# Reshaping a nanobody against acyl carrier protein

The target is a eukaryotic acyl carrier protein: MQAVRAAVLKRMRVGVTAPWVQAPVVTNASRLFSAEAHGTYLDKHVVTDRVLSVVKKMQKVDSAKVTPNAHFQNDLGLDSLDTVEVVMAFEEEFAIEIPDADADKITSCADAIEYIASQPRAK

The starting binder is a nanobody: EVQLVESGGGLVQPGRSLTLSCAASGFISSFKTVGWYRQAPGKQRELVAAIRGGKTFYADSVKGRFTISRDNAKNSIYLQMNSLRPEDTALYYCAARRGPSSLFYWGQGTQVTVSS

Folding the sequences together gives this model.
């Protein structure tokens, strides 16, 4: 049966429209499933869906152009400050810190998906 | 607890300059990212400048005219605004964050009005 639906409960998480304003984060499932205390890698398909959702929330982004391979500057028209915003939005969404050296290499949705999927602490 | 207090706003003529200051009650050096947002009447709040990892970043609309800086000794963040235009009229907010798990700290805002 569907007793282990922890990924479903993450859709209750409210993203902020501005990365500088932190809305209360409601994480209501973790204590019910006793998360066996393993290092956790998110399913790459889950990471993809959440990455695309974060990018689609950017104010100047045309949602129709957001694909798993979309380049932030070339395809989505994001400037360097927008890229800082989207990286901060990824950090908030997945509860990770992205070092500056790695953030510099994230120039597309695909880059973000690969990086985040490789992070054992991403939530 | 950290408090951020903006100052330096006011009414200025187009083409003039203004410096905004943001004083922090805690050590500003502990913040990974600091920045300035603005919100014009009837518009959504937008990020205009940020410092992250020692690098500065600017929205295209202000690049070349605005300069963000931080002075850890004075525990302050600054926004130098040159060549001001009427479209820069907004309430300007200072914001700061230590890391991805910490709360954003947010000021009350300081009004900048650019008008003849």
């Amino acid at each position: 049966m569907q007793a282990v639906r922890a990924a479903v409960l993450k859709r209750m998480r409210v993203g902020v429209t501005a990365p500088w304003v932190q809305a209360p984060v409601v994480t209501n499932a973790s204590r019910l499933f006793s998360a066996e205390a393993h290092g956790t890698y998110l399913d790459k398909h889950v990471v993809t869906d959440r990455v695309l959702s974060v990018v689609k929330k950017m104010q100047k982004v045309d949602s129709a152009k957001v694909t798993p391979n979309a380049h932030f500057q070339n395809d989505l028209g994001l400037d360097s400050l927008d890229t800082v915003e989207v990286v901060m939005a990824f950090e908030e969404e997945f509860a990770i810190e992205i070092p500056d050296a790695d953030a510099d290499k994230i120039t597309s949705c695909a880059d973000a998906i690969e990086y985040i999927a490789s992070q054992p602490r991403a939530k | 607890e950290v408090q951020l207090v903006e100052s330096g706003g006011g009414l200025v003529q187009p083409g003039r300059s203004l410096t905004l200051s943001c004083a922090a009650s805690g050590f500003i050096s502990s913040f990974k990212t600091v920045g300035w947002y603005r919100q014009a009447p009837g518009k959504q709040r937008e990020l205009v400048a940020a410092i992250r990892g020692g690098k500065t970043f600017y929205a295209d609309s202000v690049k070349g005219r605005f300069t963000i800086s931080r002075d850890n000794a004075k525990n302050s963040i600054y926004l130098q605004m040159n060549s001001l235009r009427p479209e820069d009229t907004a309430l300007y907010y200072c914001a700061a964050r230590r890391g991805p798990s910490s709360l954003f700290y947010w000021g009350q805002g300081t009004q900048v009005t650019v008008s003849s």

The site is a largely helical patch where the target's hydrophobic L81, V84 and M88 lie among acidic residues, including D79, E91, E97, D100 and D104. The starting nanobody meets the hydrophobic part with T33, L47 and F57, and forms salt bridges through K32, R52 and K55. Numbering is sequential along each chain and follows no antibody scheme.

All structures and binding changes here are computed predictions, with nothing measured in the lab. Each round alters the parent, meaning the best design so far.

## S102L

Should I expect S102L to leave binding intact, or change it? The prediction is a change for the better, and leucine is kept.

Serine at this CDR3 position has no stable partner, whereas leucine rests against target E91 and A95. The binder shifts, and its P100 leaves target E91 and I96. The added nonpolar surface plausibly outweighs that loss.

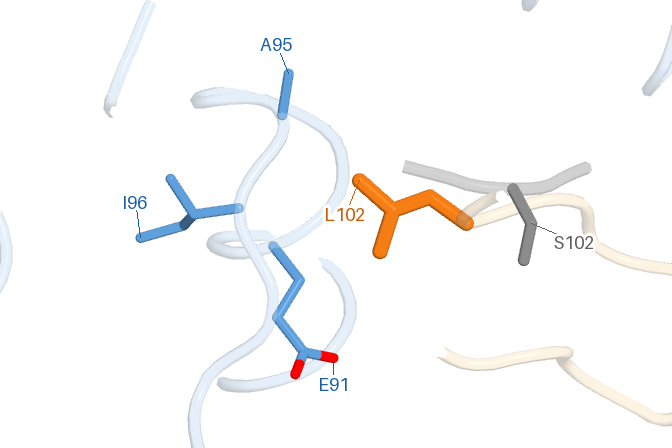
S102L beside target E91, A95 and I96, with the old side chain gray, the new one orange and target residues blue. Each close-up shows one of several predicted models, with close polar atoms joined by dashes; a bond that most other predictions lack is treated as absent in the text.

## R52Y and S101Y

Would R52Y with S101Y be preferred over the parent? No, the parent is predicted to bind far better.

In CDR2, R52 pairs with target E91 and D100 and hydrogen-bonds to the I98 backbone, while CDR3's S101 makes no lasting contact. The variant cannot be placed reliably. Losing a positive charge among acids is a likely cause, though either tyrosine could contribute.

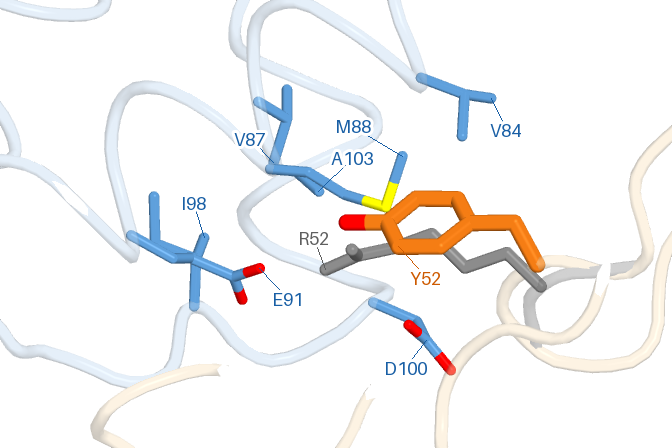
R52Y overlaid on the parent's pose, near target E91, I98 and D100.

## T33V

Does T33V gain or lose affinity? It gains predicted affinity and joins the parent.

Both side chains at this CDR1 position lie against target M88, and trading a hydroxyl for a methyl probably suits that greasy neighbor. The binder also moves: its R52 gives up target E91, D100 and I98 for a salt bridge to D104.

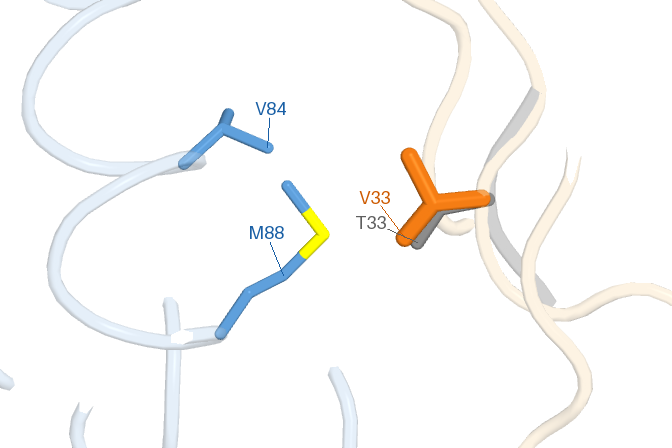
T33V with target V84 and M88.

## L102S and F104M

Do L102S and F104M make a weaker or stronger partner? Weaker, by prediction, so the parent stays.

In this parent, CDR3's L102 and F104 only graze target A23 and M12, respectively. Serine finds no partner, methionine settles on target M88, and binder R52 regains target D100 as the pose shifts. These contacts do not readily explain the decline.

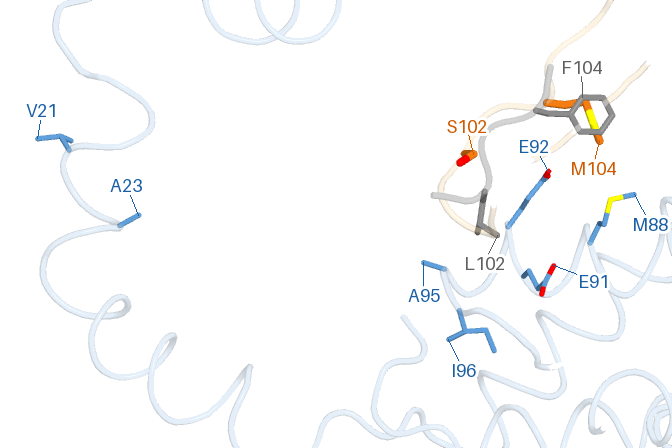
L102S and F104M amid target residues including A23, M88 and A95.

## K55N and L102Y

Is K55N with L102Y worth synthesizing for tighter binding? No, it is expected to bind worse.

Asparagine in CDR2 forfeits lysine's salt bridge to target D104. In a shifted pose, tyrosine lies along target E91, A95 and I96, hydrogen-bonding to the latter two's backbone, and binder F104 reaches target M88. The lost charge pair may outweigh these additions.

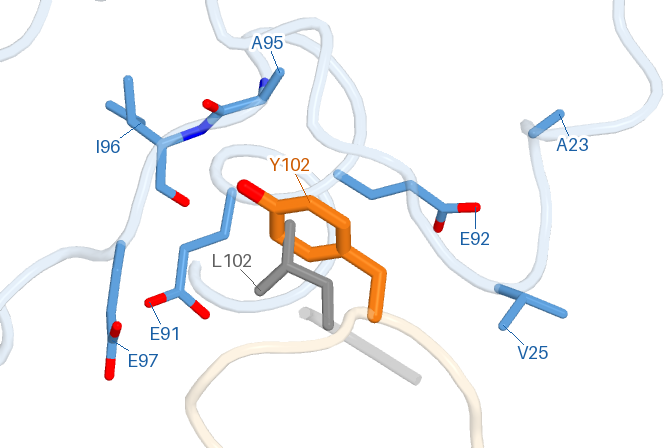
L102Y near target E91, A95 and I96.

## F57Y

Should I expect F57Y to alter binding? No, predicted binding is about the same, and the parent is retained.

Either ring at this CDR2 position covers target S80, L81 and V84, so the hydroxyl seems to add little. A shift brings binder L102 onto target A95 without evident benefit.

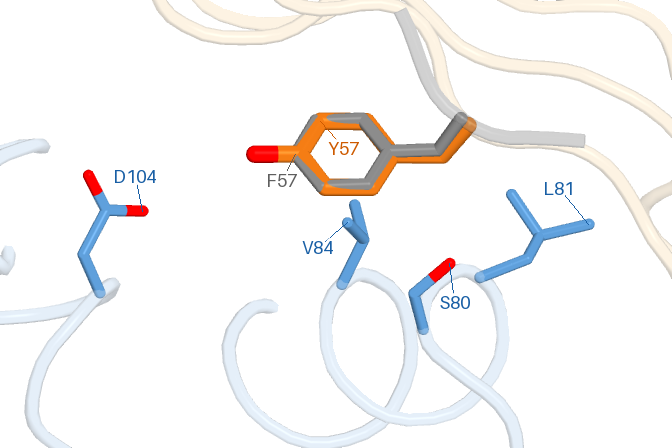
F57Y with target S80, L81, V84 and D104.

## F57Y, R98S and L103T

Would F57Y, R98S and L103T together be preferred over the parent? Yes, modelled binding improves, and all three carry forward.

Tyrosine keeps the same contacts, and CDR3 positions 98 and 103 have no consistent ones before or after. The binder resettles, with L102 on target A95 and I96, F104 on target M88, and P100 off target E97. Since F57Y alone is neutral, the CDR3 changes probably matter, perhaps by repositioning the loop.

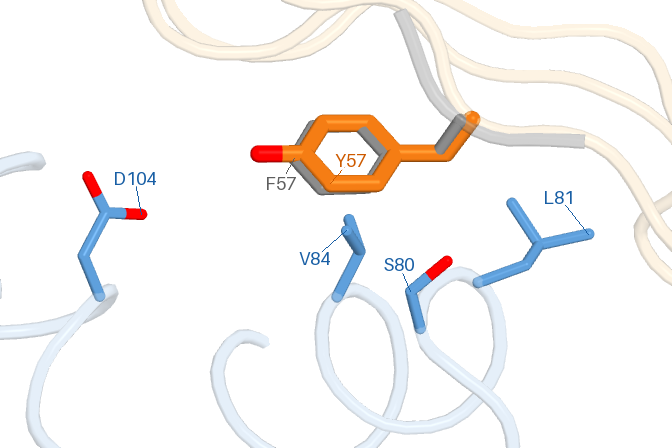
F57Y in the triple variant, facing target S80, L81 and V84.

## K32Y, R52K and Y57L

Is affinity gained or lost with K32Y, R52K and Y57L? Predicted affinity falls sharply, and the changes are dropped.

In the parent, CDR1's K32 pairs with target E97, R52 pairs with target D104, and Y57 covers target S80, L81 and V84. The variant removes one charge, shortens another and loses the ring at 57. No dependable pose emerges to tell these effects apart.

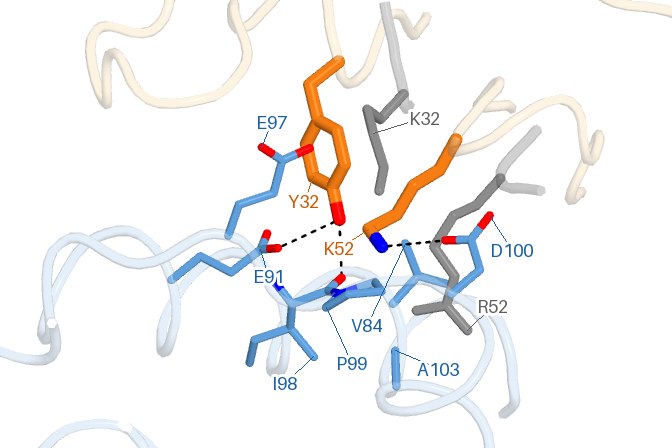
R52K and K32Y near target E91, E97 and D100.

## F31M, L102G and F104D

Do F31M, L102G and F104D make a weaker or stronger partner? Much weaker, the prediction says.

Position 31 in CDR1 stays unengaged. Glycine surrenders leucine's contacts with target E91, A95, I96 and E97, while aspartate trades packing on target M88 for a negative charge near target E92. The pose shifts, and binder R97 switches from target E91 to E92. Lost packing and repulsion probably both hurt.

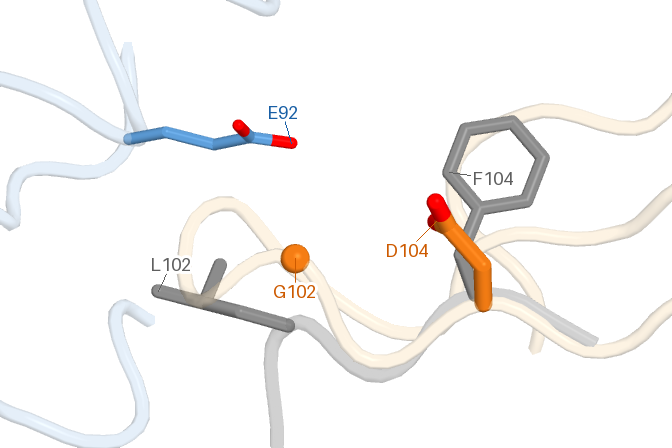
L102G and F104D with target E92.

## S101T and F104M

Is S101T with F104M worth making for tighter binding? Likely so: computed binding improves, and this becomes the parent.

Position 101 has no regular partner either way, and methionine only brushes target M88, where phenylalanine sits more fully. The contacts leave the gain unexplained. F104M also appears in round 4, which hints that L102S is the trouble there, although the parents differ.

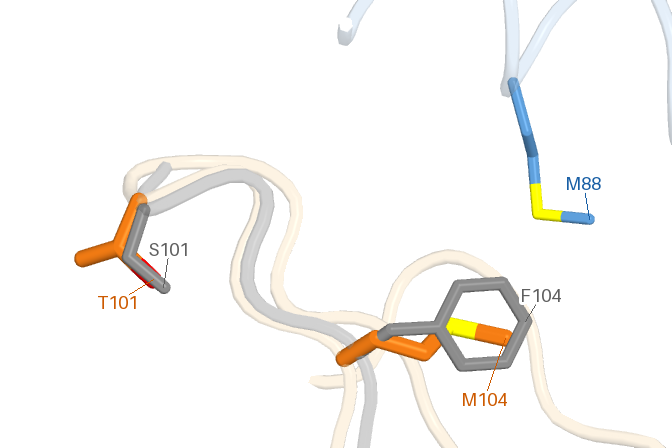
F104M and S101T with target M88.

## G53L

Should I expect G53L to preserve binding or change it? It changes predicted binding greatly for the worse.

This CDR2 glycine skims target D100. Leucine presses against that acid, and the binder shifts, giving its R52 a salt bridge there too. A bulky nonpolar group may suit the carboxylate poorly, or the loop may need glycine's flexibility.

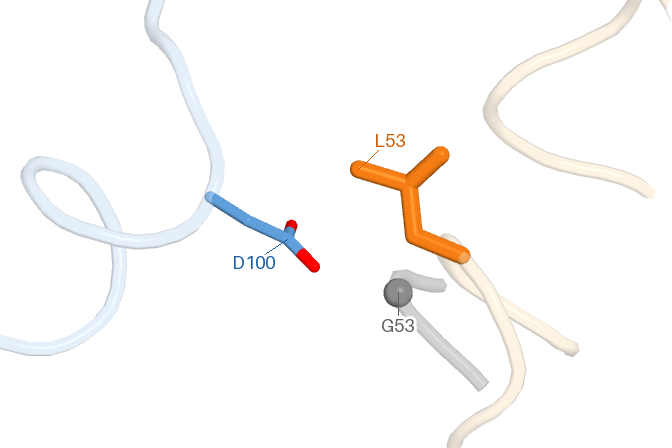
G53L beside target D100.

## A50I, R52F and R97K

Would A50I, R52F and R97K be preferred for engaging the target? No, the parent is far ahead in predicted binding.

In a shifted pose, isoleucine in CDR2 turns alanine's glancing contact into packing on target V84 and M88. Phenylalanine joins it there but loses arginine's salt bridge to target D104. Lysine in CDR3 keeps the bonds to target E91 and the M88 backbone. Extra hydrophobic contact apparently cannot replace what the arginines provide.

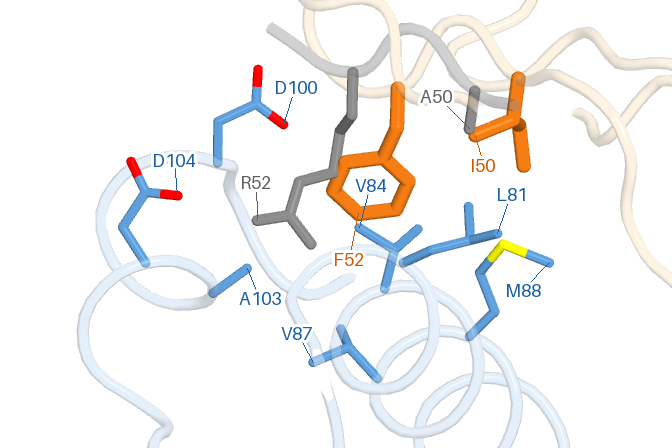
R52F and A50I among target V84, M88, A103 and D104.

## R52H and R97L

Does R52H with R97L gain or lose affinity? It is predicted to lose a great deal.

The parent's R52 bridges to target D104, and its R97 holds target E91 and the M88 backbone. Mostly neutral histidine and nonpolar leucine are unlikely to sustain those bonds, which may be why the variant has no trustworthy placement.

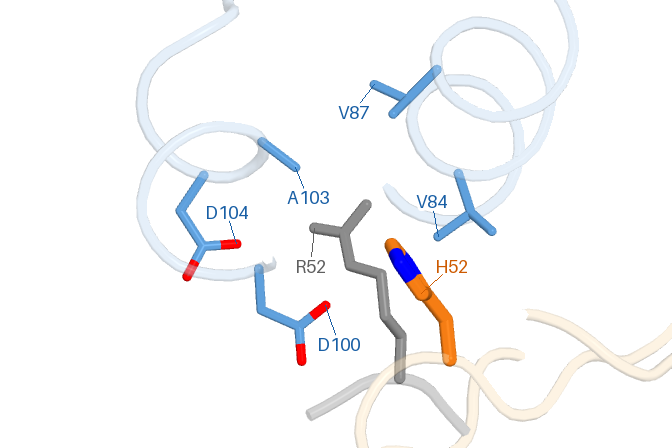
R52H near target D100, A103 and D104.

## K55S, R97K and L102F

Is the K55S, R97K and L102F variant a weaker or stronger partner? Far weaker, as modelled.

Serine abandons the salt bridge to target D104. Lysine still pairs with target E91 but lacks arginine's hydrogen bond to the M88 backbone. Phenylalanine keeps target A95, I96 and E97 while losing E91. As in round 5, removing binder K55 is a suspect, though never tested alone.

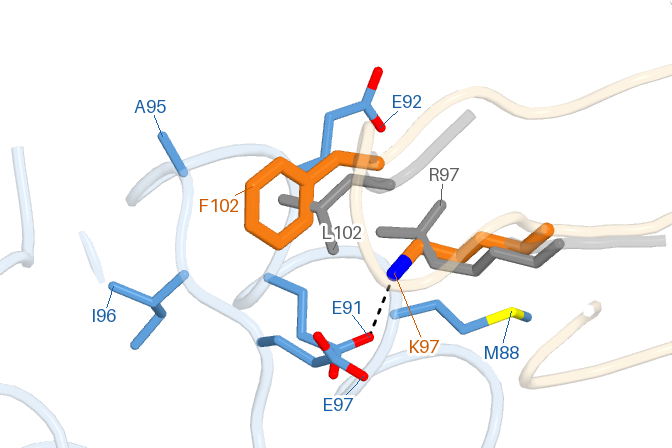
L102F and R97K with target M88, E91, A95, I96 and E97.

## R52Q, K55R and Y57M

Are R52Q, K55R and Y57M worth synthesizing together? No, expected binding is much worse.

Arginine at 55 preserves the bridge to target D104, methionine covers tyrosine's patch, and binder R97 adds a bridge to target E92. Glutamine hydrogen-bonds to target D100 but cannot form a salt bridge, making the charge at 52 the most evident loss.

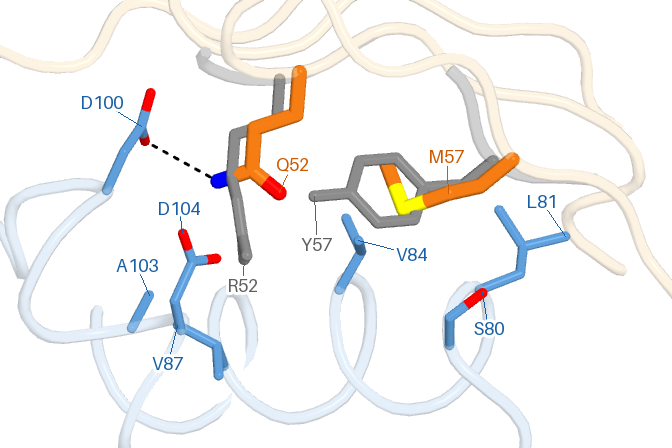
Y57M and R52Q near target S80, L81, V84, D100 and D104.

## Y58F and A59V

Should I expect Y58F with A59V to leave binding intact? Yes, predicted binding holds about level, and the parent stays.

Both CDR2 positions sit at the rim, lightly touching target D79 and L81. Afterward, phenylalanine grazes only L81 and valine still grazes both, so little seems to depend on these swaps.

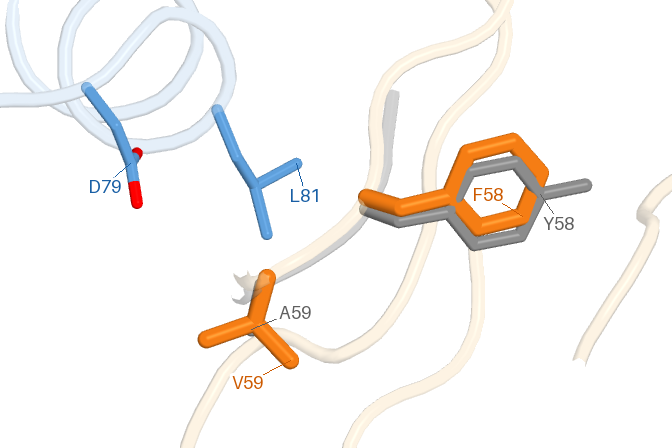
A59V and Y58F with target D79 and L81.

## Y57F

Would Y57F be preferred over the parent? No, neither is predicted to bind better, so tyrosine remains.

Phenylalanine covers target S80, L81 and V84 as before, and the backbone of binder G53 gains a hydrogen bond to target D100. As in round 6, the hydroxyl looks dispensable.

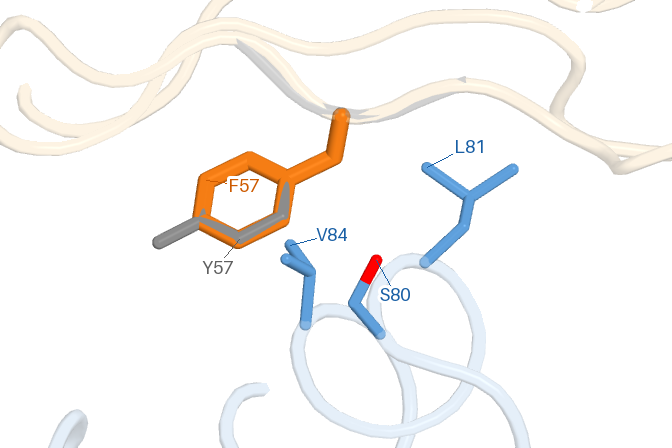
Y57F against target S80, L81 and V84.

## G99E

Does G99E gain or lose affinity? It loses predicted affinity and is set aside.

This CDR3 glycine lies just within reach of target E97. Glutamate pushes a like charge against that acid, and binder L102 loses target I96. Repulsion plausibly disturbs the loop.

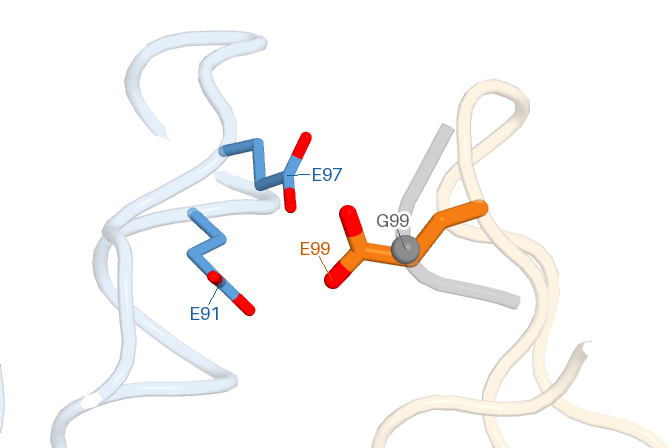
G99E with target E91 and E97.

## What this target wants

The best design comes from round 10 and is predicted to bind far better than the start. It carries T33V, F57Y, R98S, S101T, S102L, L103T and F104M.

Its sequence is: EVQLVESGGGLVQPGRSLTLSCAASGFISSFKVVGWYRQAPGKQRELVAAIRGGKTYYADSVKGRFTISRDNAKNSIYLQMNSLRPEDTALYYCAARSGPTLTMYWGQGTQVTVSS

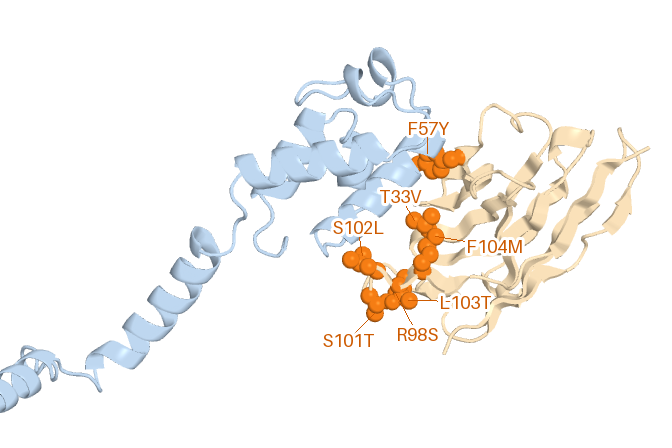
The final complex, with the target pale blue, the binder pale orange and side chains that differ from the start as orange spheres.

The predictions favor positive side chains facing the target's acids: binder K32 at target E91 and E97, binder R97 at target E91, and binder R52 and K55 at target D104. Every variant replacing R52 fares far worse, even with lysine, although each carries other changes too.

They also favor nonpolar packing between those charges: valine at binder position 33 on target M88, either phenylalanine or tyrosine at 57 over target L81 and V84, and leucine at 102 against target A95 and I96.

They disfavor acidic CDR3 residues near target E92 or E97, a bulky leucine in place of binder G53, and giving up the binder's positive charges in exchange for more packing.